Target, a PilZ domain-containing protein from Bacillaceae: MKYKRNEPFRYEFGMPVRVNFYISRINGKTTASSEGEGRVLDISPSGLRMQTSLDIPSNQDVELTMHMTIGSREIALIGNIIWQKKVFPSFQYGVEMISDAFEDQIIYALKEFQKQHRSNNGNDK

Starting nanobody (VHH): QVQLQESGGGLVQAGGSLRLSCAASGSTISNSPVGWYRQAPGKQREFVAISAAGYGSYAGSVKGRFTISRDNAKNTVYLQMNSLEPEDTAVYYCNVYKNRRDYWGQGTQVTVSA

The predicted pose of the binder on its target:
Amino acid sequence: MKYKRNEPFRYEFGMPVRVNFYISRINGKTTASSEGEGRVLDISPSGLRMQTSLDIPSNQDVELTMHMTIGSREIALIGNIIWQKKVFPSFQYGVEMISDAFEDQIIYALKEFQKQHRSNNGNDK
Amino acid sequence: QVQLQESGGGLVQAGGSLRLSCAASGSTISNSPVGWYRQAPGKQREFVAISAAGYGSYAGSVKGRFTISRDNAKNTVYLQMNSLEPEDTAVYYCNVYKNRRDYWGQGTQVTVSA
């Protein structure tokens, strides 16, 4: 797990969020993979941590296109795998976003989600 | 640097179709991820479609009705919109992700009447 001291915000999902993804590029070369499925464990404006049973080649530069729903808002994200960790019986991946536009989408979706769910849990941060 | 210009919006009745175009200049976008977003009055901009290199991914509300495509010879991205509903009324924006930056067009208005 990669944890940066100066990361401004990281939200841990109490229930991991379903994500569908495709490998978009390997080593800069366009590819078309079949759809994979995973669960997003936590997310920040700059990236996310995803768990899946799929062993994605971590010795190559892999770009993912991801589609997930946070609360009621669907978002699409593009990021690069920056690390892999085996967590039996599956794998975890750190994914870094490729653009500031994705960071803004993450921030907006989380703010909406926290508004919708603030009253019951009392844990807003 | 990339400049994007959307076109093809307009007024259409429910059930109709429109094809939006996004012409790029300044750089080729043939290897760049591209997307379509929309913003309805009083709402935040929302995801519609994205195509990073192969097949597109679509928001649930448009899947099966909208198709993203591109013509690399014309440096242009398209959004084919079929079976339009009044809830599809919005300003539609294309964007392109190049050199770790993103570029946006000015938007094109789509209005779907009941």
């Amino acid at each position: 797990m990669k944890y940066k001291r100066n990361e401004p915000f990281r939200y841990e999902f109490g229930m991991p969020v379903r994500v569908n993804f495709y490998i978009s590029r390997i080593n800069g070369k366009t590819t078309a993979s079949s759809e994979g499925e995973g669960r997003v464990l936590d997310i920040s404006p700059s990236g996310l941590r995803m768990q899946t049973s799929l062993d994605i080649p971590s010795n190559q530069d892999v770009e993912l296109t991801m589609h997930m729903t946070i609360g009621s808002r669907e978002i699409a994200l593009i990021g690069n795998i920056i690390w892999q960790k085996k967590v039996f019986p599956s794998f975890q991946y750190g994914v870094e976003m490729i653009s500031d536009a994705f960071e803004d989408q993450i921030i907006y979706a989380l703010k909406e989600f926290q508004k919708q769910h603030r009253s019951n849990n009392g844990n807003d941060k | 640097q990339v400049q994007l210009q959307e076109s093809g919006g307009g007024l259409v009745q429910a059930g109709g179709s429109l094809r939006l175009s996004c012409a790029a200049s300044g750089s080729t976008i043939s290897n760049s991820p591209v997307g379509w977003y929309r913003q309805a009055p009083g709402k935040q901009r929302e995801f519609v479609a994205i195509s990073a290199a192969g097949y597109g991914s679509y928001a649930g509300s448009v899947k099966g009705r909208f198709t993203i495509s591109r013509d690399n010879a014309k440096n242009t991205v398209y959004l084919q919109m079929n079976s339009l509903e009044p809830e599809d009324t919005a300003v539609y924006y294309c964007n392109v992700y190049k050199n770790r930056r993103d570029y946006w067009g000015q938007g094109t208005q789509v209005t779907v009447s009941a």

The site covered a group of target strands, including S24, R25, E74, A76 and I78, nearby loops, and the helical residues A101, F102, Q105 and Y108. The nanobody met it with all three CDRs and part of its framework. Residues are numbered sequentially along each chain, not by an antibody scheme. All structures were computer models, and the effects on binding were predicted from them rather than measured. Each variant was built on and compared with the baseline, the best design up to that point.

## Variant 1: R100K

R100, in CDR3, only brushed target M97, I98 and S99. Replacing it with lysine was predicted to diminish binding. The variant could not be placed reliably on the target. Since the charge was preserved, arginine's broad guanidinium group may have mattered, although its faint contacts did not explain the result.

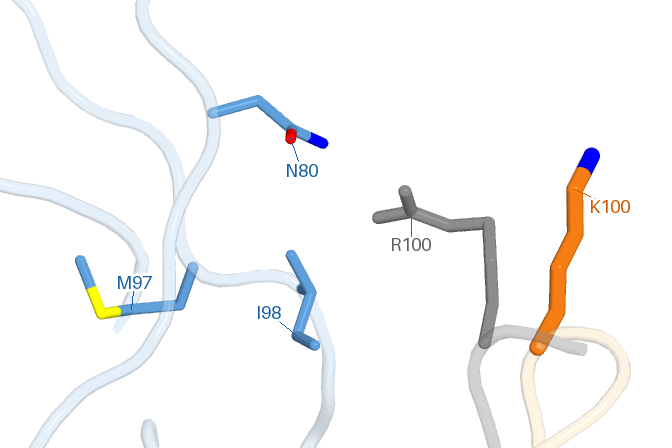
R100K near target N80, M97 and I98, with the old side chain in gray, the new one in orange and target residues in blue. Dashes in these pictures mark polar contacts in a single prediction; only those that persist from model to model count as bonds in the text.

## Variant 2: I50M

I50, in CDR2, rested against a hydrophobic patch formed by target A76, I78 and F102. With methionine there, predicted affinity fell sharply. No dependable binding geometry emerged. The patch may have suited compact, branched isoleucine better than a longer, flexible chain.

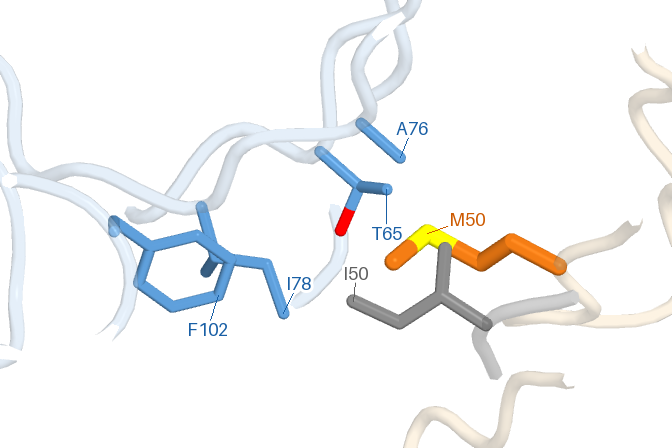
I50M with target T65, A76, I78 and F102.

## Variant 3: N31D

N31, in CDR1, made a backbone hydrogen bond to target R25. Aspartate was predicted to be strongly deleterious. The modelled complex was uncertain and offered no evidence of a salt bridge to R25. Any such attraction may have been outweighed by the cost of stripping water from a carboxylate.

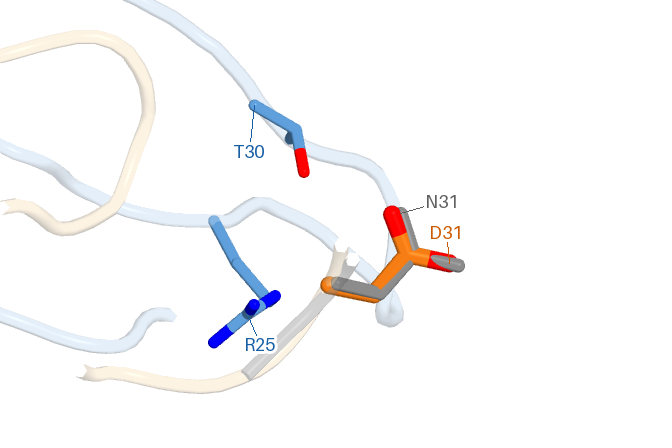
N31D, laid onto the baseline's pose, with target R25 and T30.

## Variant 4: N31Y

The same asparagine, with its backbone bond to target R25, was changed to tyrosine. This variant came out behind in the prediction. Its placement was also unreliable, possibly because a large ring was hard to fit so close to the target.

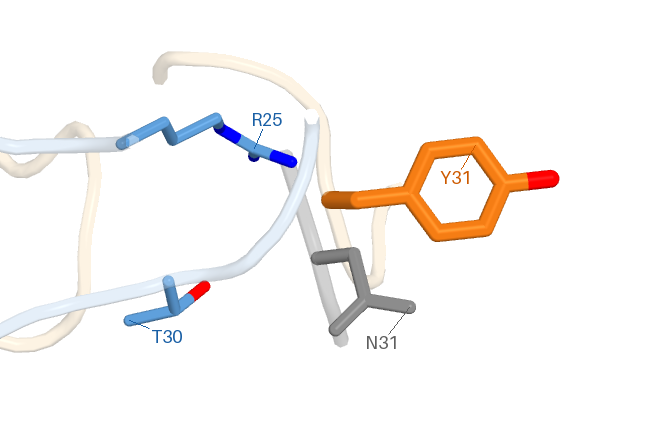
N31Y beside target R25 and T30.

## Variant 5: A52L

A52, in CDR2, lay against target I78. Leucine was predicted to diminish binding greatly, and the model did not settle on a convincing complex. The surroundings included polar target residues such as S24 and E63, so added nonpolar bulk may have been a poor match.

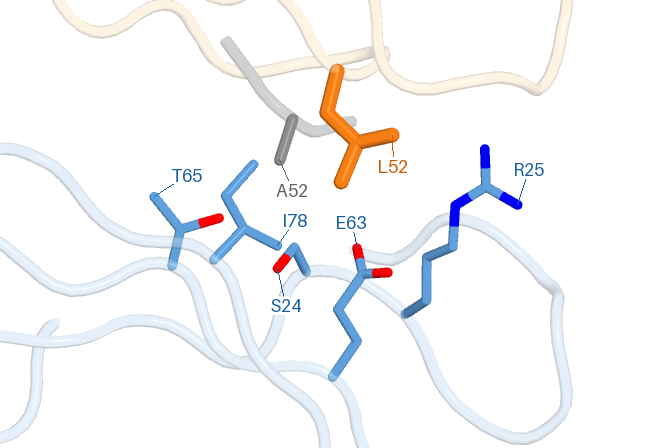
A52L among target S24, R25, E63, T65 and I78.

## Variant 6: N31H

Histidine replaced N31, the CDR1 residue bonded through its backbone to target R25. Predicted affinity fell. H31 lacked that bond and merely grazed target T30. Elsewhere, binder A52 gained a backbone hydrogen bond to target Y22, while binder I50 lost contact with target F102. The ring probably shifted the way CDR1 sat on the target.

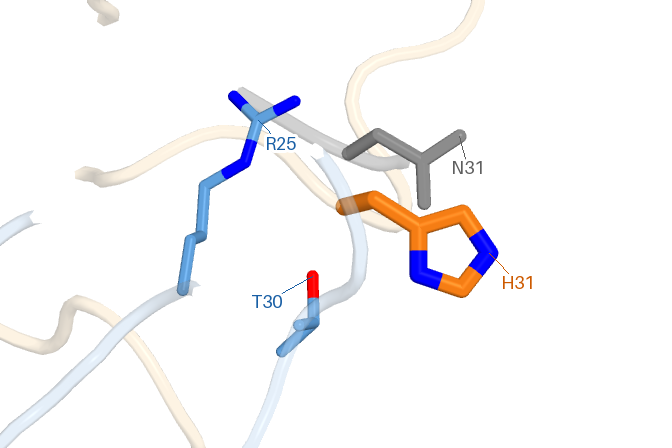
N31H with target R25 and T30.

## Variant 7: I50N, A52L and A53R

These CDR2 mutations replaced I50, which touched target A76, I78 and F102; A52, which touched I78; and A53, which touched S24 and T30. The combination came out far behind in the prediction, with no trustworthy placement. A52L had been predicted to be very costly alone, so the effects of a polar residue at 50 and a long, charged one at 53 could not be separated out.

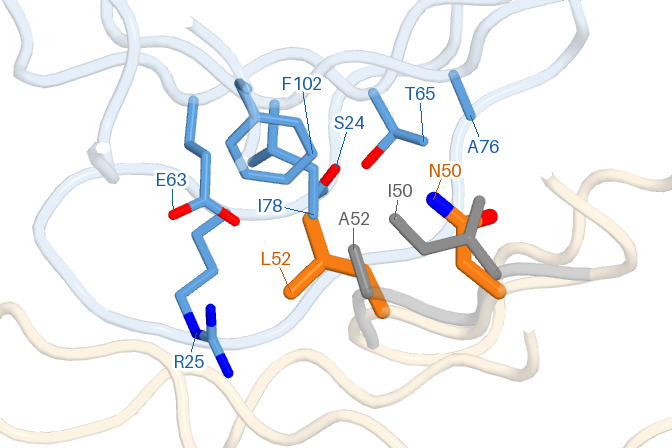
A52L and I50N, laid onto the baseline's pose, with target residues including S24, A76, I78 and F102.

## Variant 8: P33Y, A52N and S57T

P33 in CDR1 and A52 in CDR2 both contacted target I78, while S57 in CDR2 skimmed target Y22 and T65. Together, the mutations were predicted to boost binding greatly, and the variant became the baseline.

Y33 hydrogen-bonded to target S24 and E63 and lay against S24, R25, I78 and I98. N52 bonded to the backbone of target S24 and T31 and touched S24 and T30, while T57 met target H67. In CDR3, Y97 and D102 gained bonds to the backbone of target I98 and A101, respectively, although binder I50 and Y97 lost contact with target F102. Tyrosine and asparagine probably satisfied polar groups that proline and alanine could not, but no single mutation could be credited.

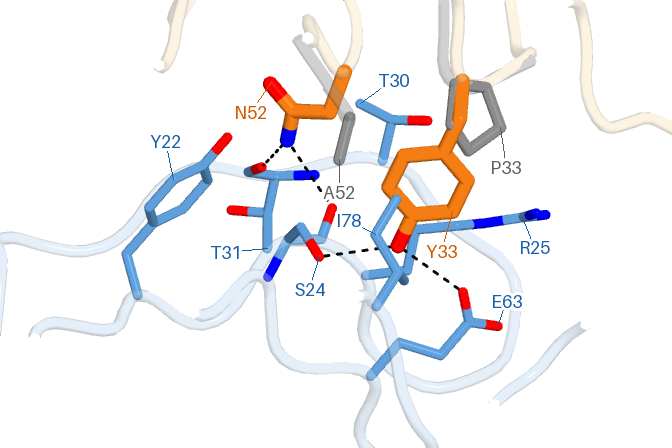
P33Y and A52N with target Y22, S24, R25, T30, T31, E63 and I78.

## Variant 9: I50T, Y55F and Y58S

In CDR2, I50 now leaned on target A76, Y55 lay against Y22, and Y58 made glancing contact with H67 and E74. The three substitutions were predicted to be highly deleterious. T50 scarcely reached A76, F55 touched target Y22 and S33, and S58 had no lasting contact. Binder Y33 lost its hold on target S24 and R25, although it reached F102 and binder N52 gained bonds to Y22 and R25. Smaller side chains at 50 and 58 may have let the nanobody slip.

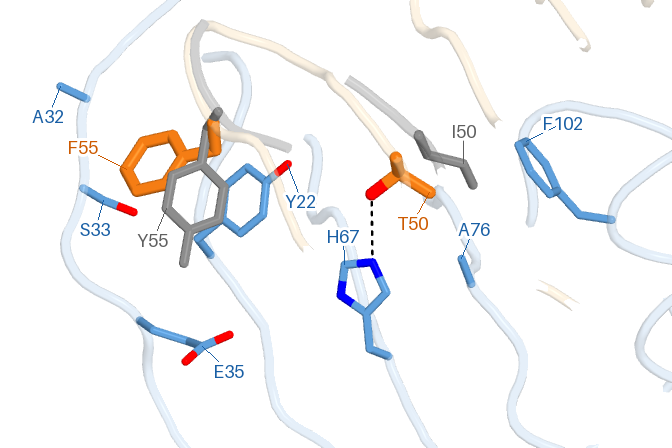
Y55F and I50T with target residues including Y22, S33, A76 and F102.

## Variant 10: Y55H, T57G and A59I

Binder Y55 contacted target Y22, T57 contacted H67, and A59 lightly touched E74. When all three CDR2 residues were changed, predicted affinity fell. H55 kept the Y22 contact and bonded to the backbone of target S33, but G57 hardly met H67 and I59 added little. Binder I50 lost target A76, and binder N52 lost its T30 contact and its bond to T31. The new hydrogen bond apparently did not offset a looser CDR2.

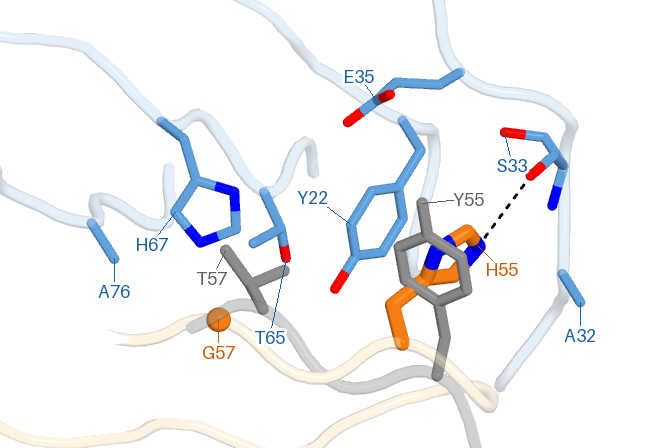
Y55H and T57G with target residues including Y22, S33, H67 and A76.

## Variant 11: D102A

D102, in CDR3, hydrogen-bonded to target S99 and the backbone of A101. Alanine was predicted to be beneficial and was carried forward. A102 only grazed those residues, but its neighbors rearranged. Binder Y97 gave up target I98 for A101 and F102, and binder R100 gained a backbone bond to S99, while binder F47 lost contact with target I75. Removing the carboxylate may have let Y97 settle against the helix, or eased repulsion from target D100.

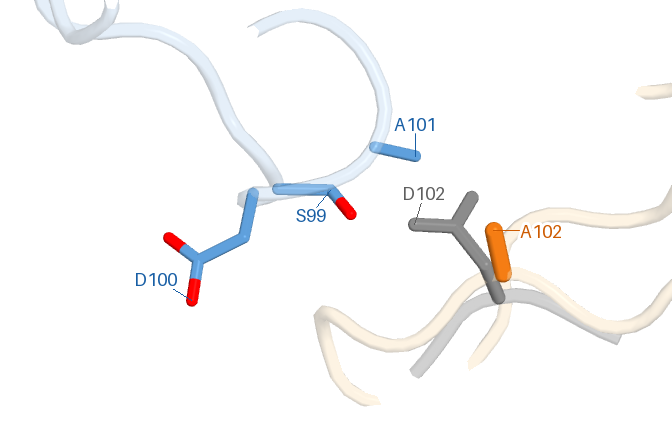
D102A near target S99, D100 and A101.

## Variant 12: N52P, T57S and A102D

Binder N52 bonded to the backbone of target S24 and T31, T57 touched H67, and A102 lay loosely by S99 and A101. This set of mutations was predicted to diminish binding severely. P52 touched target Y22 and S24 without hydrogen bonds, and S57 no longer leaned on H67. D102 recovered its bonds, while the CDR3 contacts gained with alanine disappeared. The lost asparagine bonds and the restored aspartate probably both contributed.

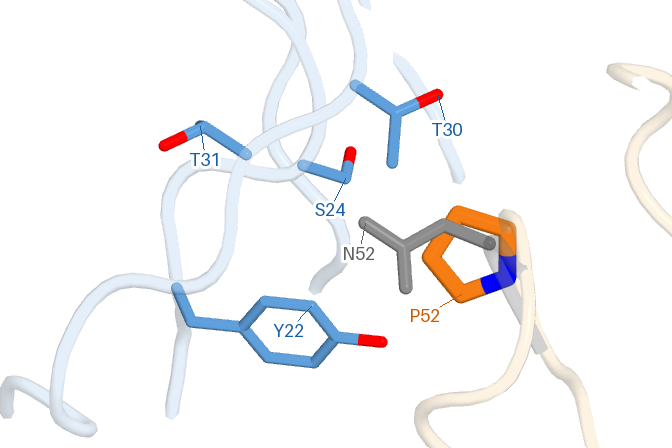
N52P with target Y22, S24, T30 and T31.

## Variant 13: G54L

G54, in CDR2, had no persistent contact with the target. The leucine variant came out ahead in the prediction and became the baseline. L54 lay along target T30, T31 and A32. Binder N52 also gained a hydrogen bond to target Y22, and binder Y55 reached E35. Leucine probably covered unused loop surface, where threonine and alanine offer methyl groups, and steadied its neighbors.

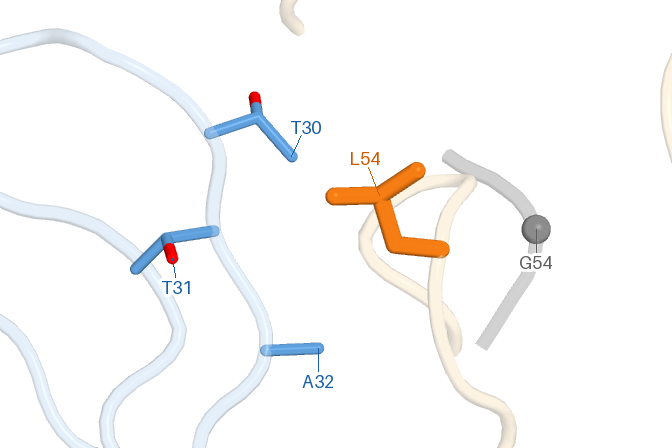
G54L beside target T30, T31 and A32.

## Variant 14: N52L

N52 now hydrogen-bonded to target Y22 and to the backbone of S24 and T31. Leucine was predicted to be deleterious. L52 touched target S24, R25 and T30 but made none of those bonds. Binder Y33 lost contact with R25, and binder L54 with T30 and T31. Because the two side chains are similar in size, the amide's hydrogen bonding was probably what mattered.

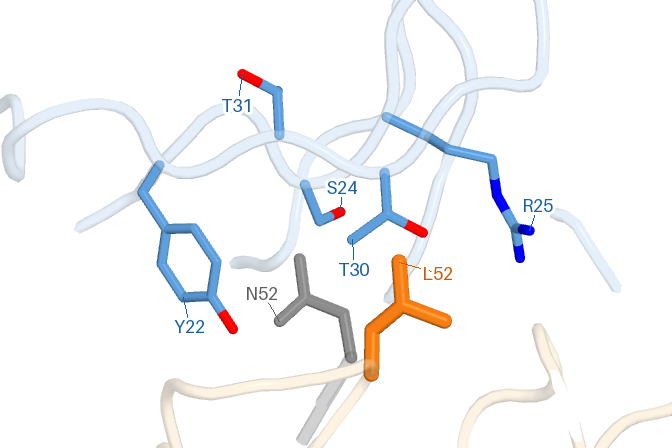
N52L among target Y22, S24, R25, T30 and T31.

## Variant 15: N52A, L54G and T57S

These mutations returned three CDR2 positions to their starting residues. N52 had bonded to target Y22, S24 and T31, L54 had covered T30 to A32, and T57 had met H67. Predicted affinity fell. A52 and S57 made only faint contacts, and G54 no steady ones. The loss suggested that Y33 and A102 could not make up for a sparser CDR2, though it did not isolate any one reversion.

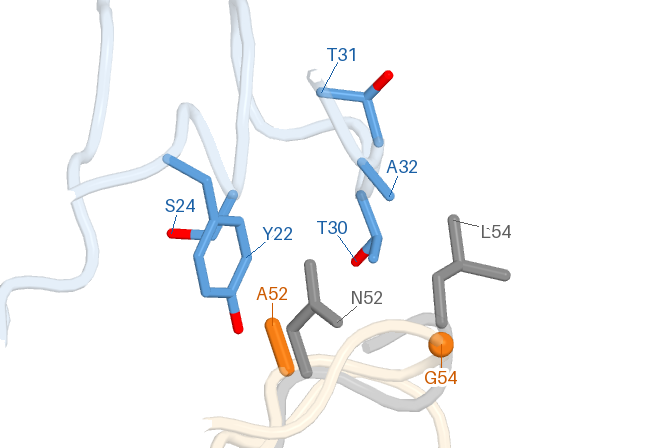
N52A and L54G with target Y22, S24, T30, T31 and A32.

## Variant 16: N31T

N31 still made its backbone hydrogen bond to target R25. Threonine was predicted to be about neutral, and the baseline was retained. T31 preserved the bond, suggesting that a small, uncharged polar side chain sufficed, although this baseline differed from the one used for the earlier mutations at 31.

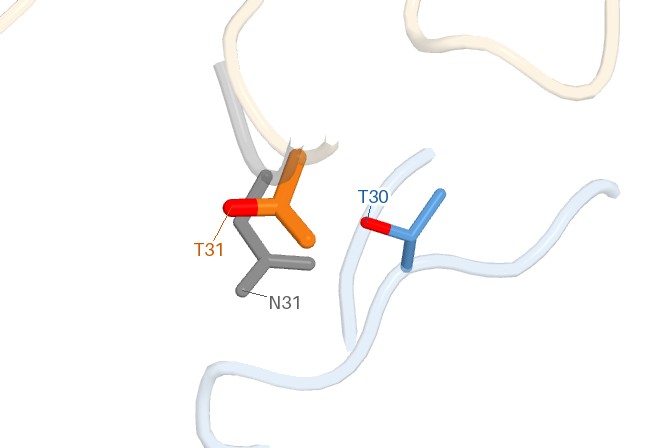
N31T near target T30.

## Final design and target preferences

The best design was variant 13, which carried P33Y, A52N, G54L, S57T and D102A. It came out far ahead of the starting nanobody in the prediction, and its interface was modelled with confidence.

Final sequence: QVQLQESGGGLVQAGGSLRLSCAASGSTISNSYVGWYRQAPGKQREFVAISNALYGTYAGSVKGRFTISRDNAKNTVYLQMNSLEPEDTAVYYCNVYKNRRAYWGQGTQVTVSA

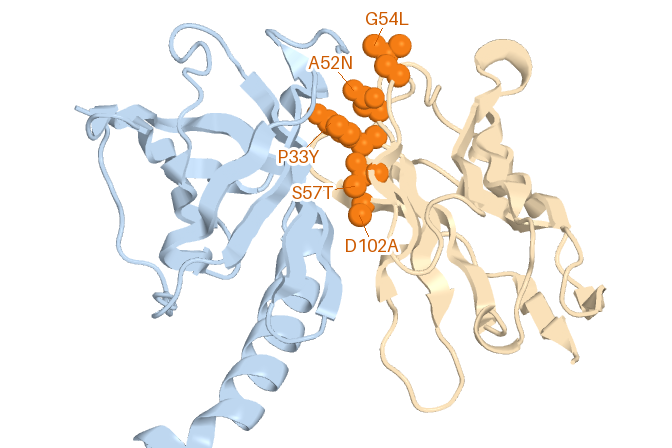
The final complex, with the target in pale blue, the binder in pale orange and side chains that differ from the start as orange spheres.

Several unmutated framework residues contributed to the modelled interface. Binder Y37 bonded to target Q105, Q44 met Y108, F47 covered A76, and R45 and G60 made backbone bonds to R73 and E74, respectively.

Overall, the predictions favored a binder that combined hydrogen bonds around target Y22, S24, T31 and E63 with nonpolar cover nearby. Tyrosine at binder position 33 offered both, asparagine at 52 supplied the bonding amide, and leucine at 54 covered the target's T30 to A32 loop. Threonine at 57 reached target H67, although neither it nor Y33 was tested alone. In CDR3, the predictions favored alanine over aspartate at 102, with Y97 against target I78, A101 and F102, and arginine over lysine at 100. They also favored keeping isoleucine at 50 and a small, neutral polar residue at 31. The substitutions they disfavored most consistently were rings or a negative charge at 31, the replacements tried for I50, and leucine at 52.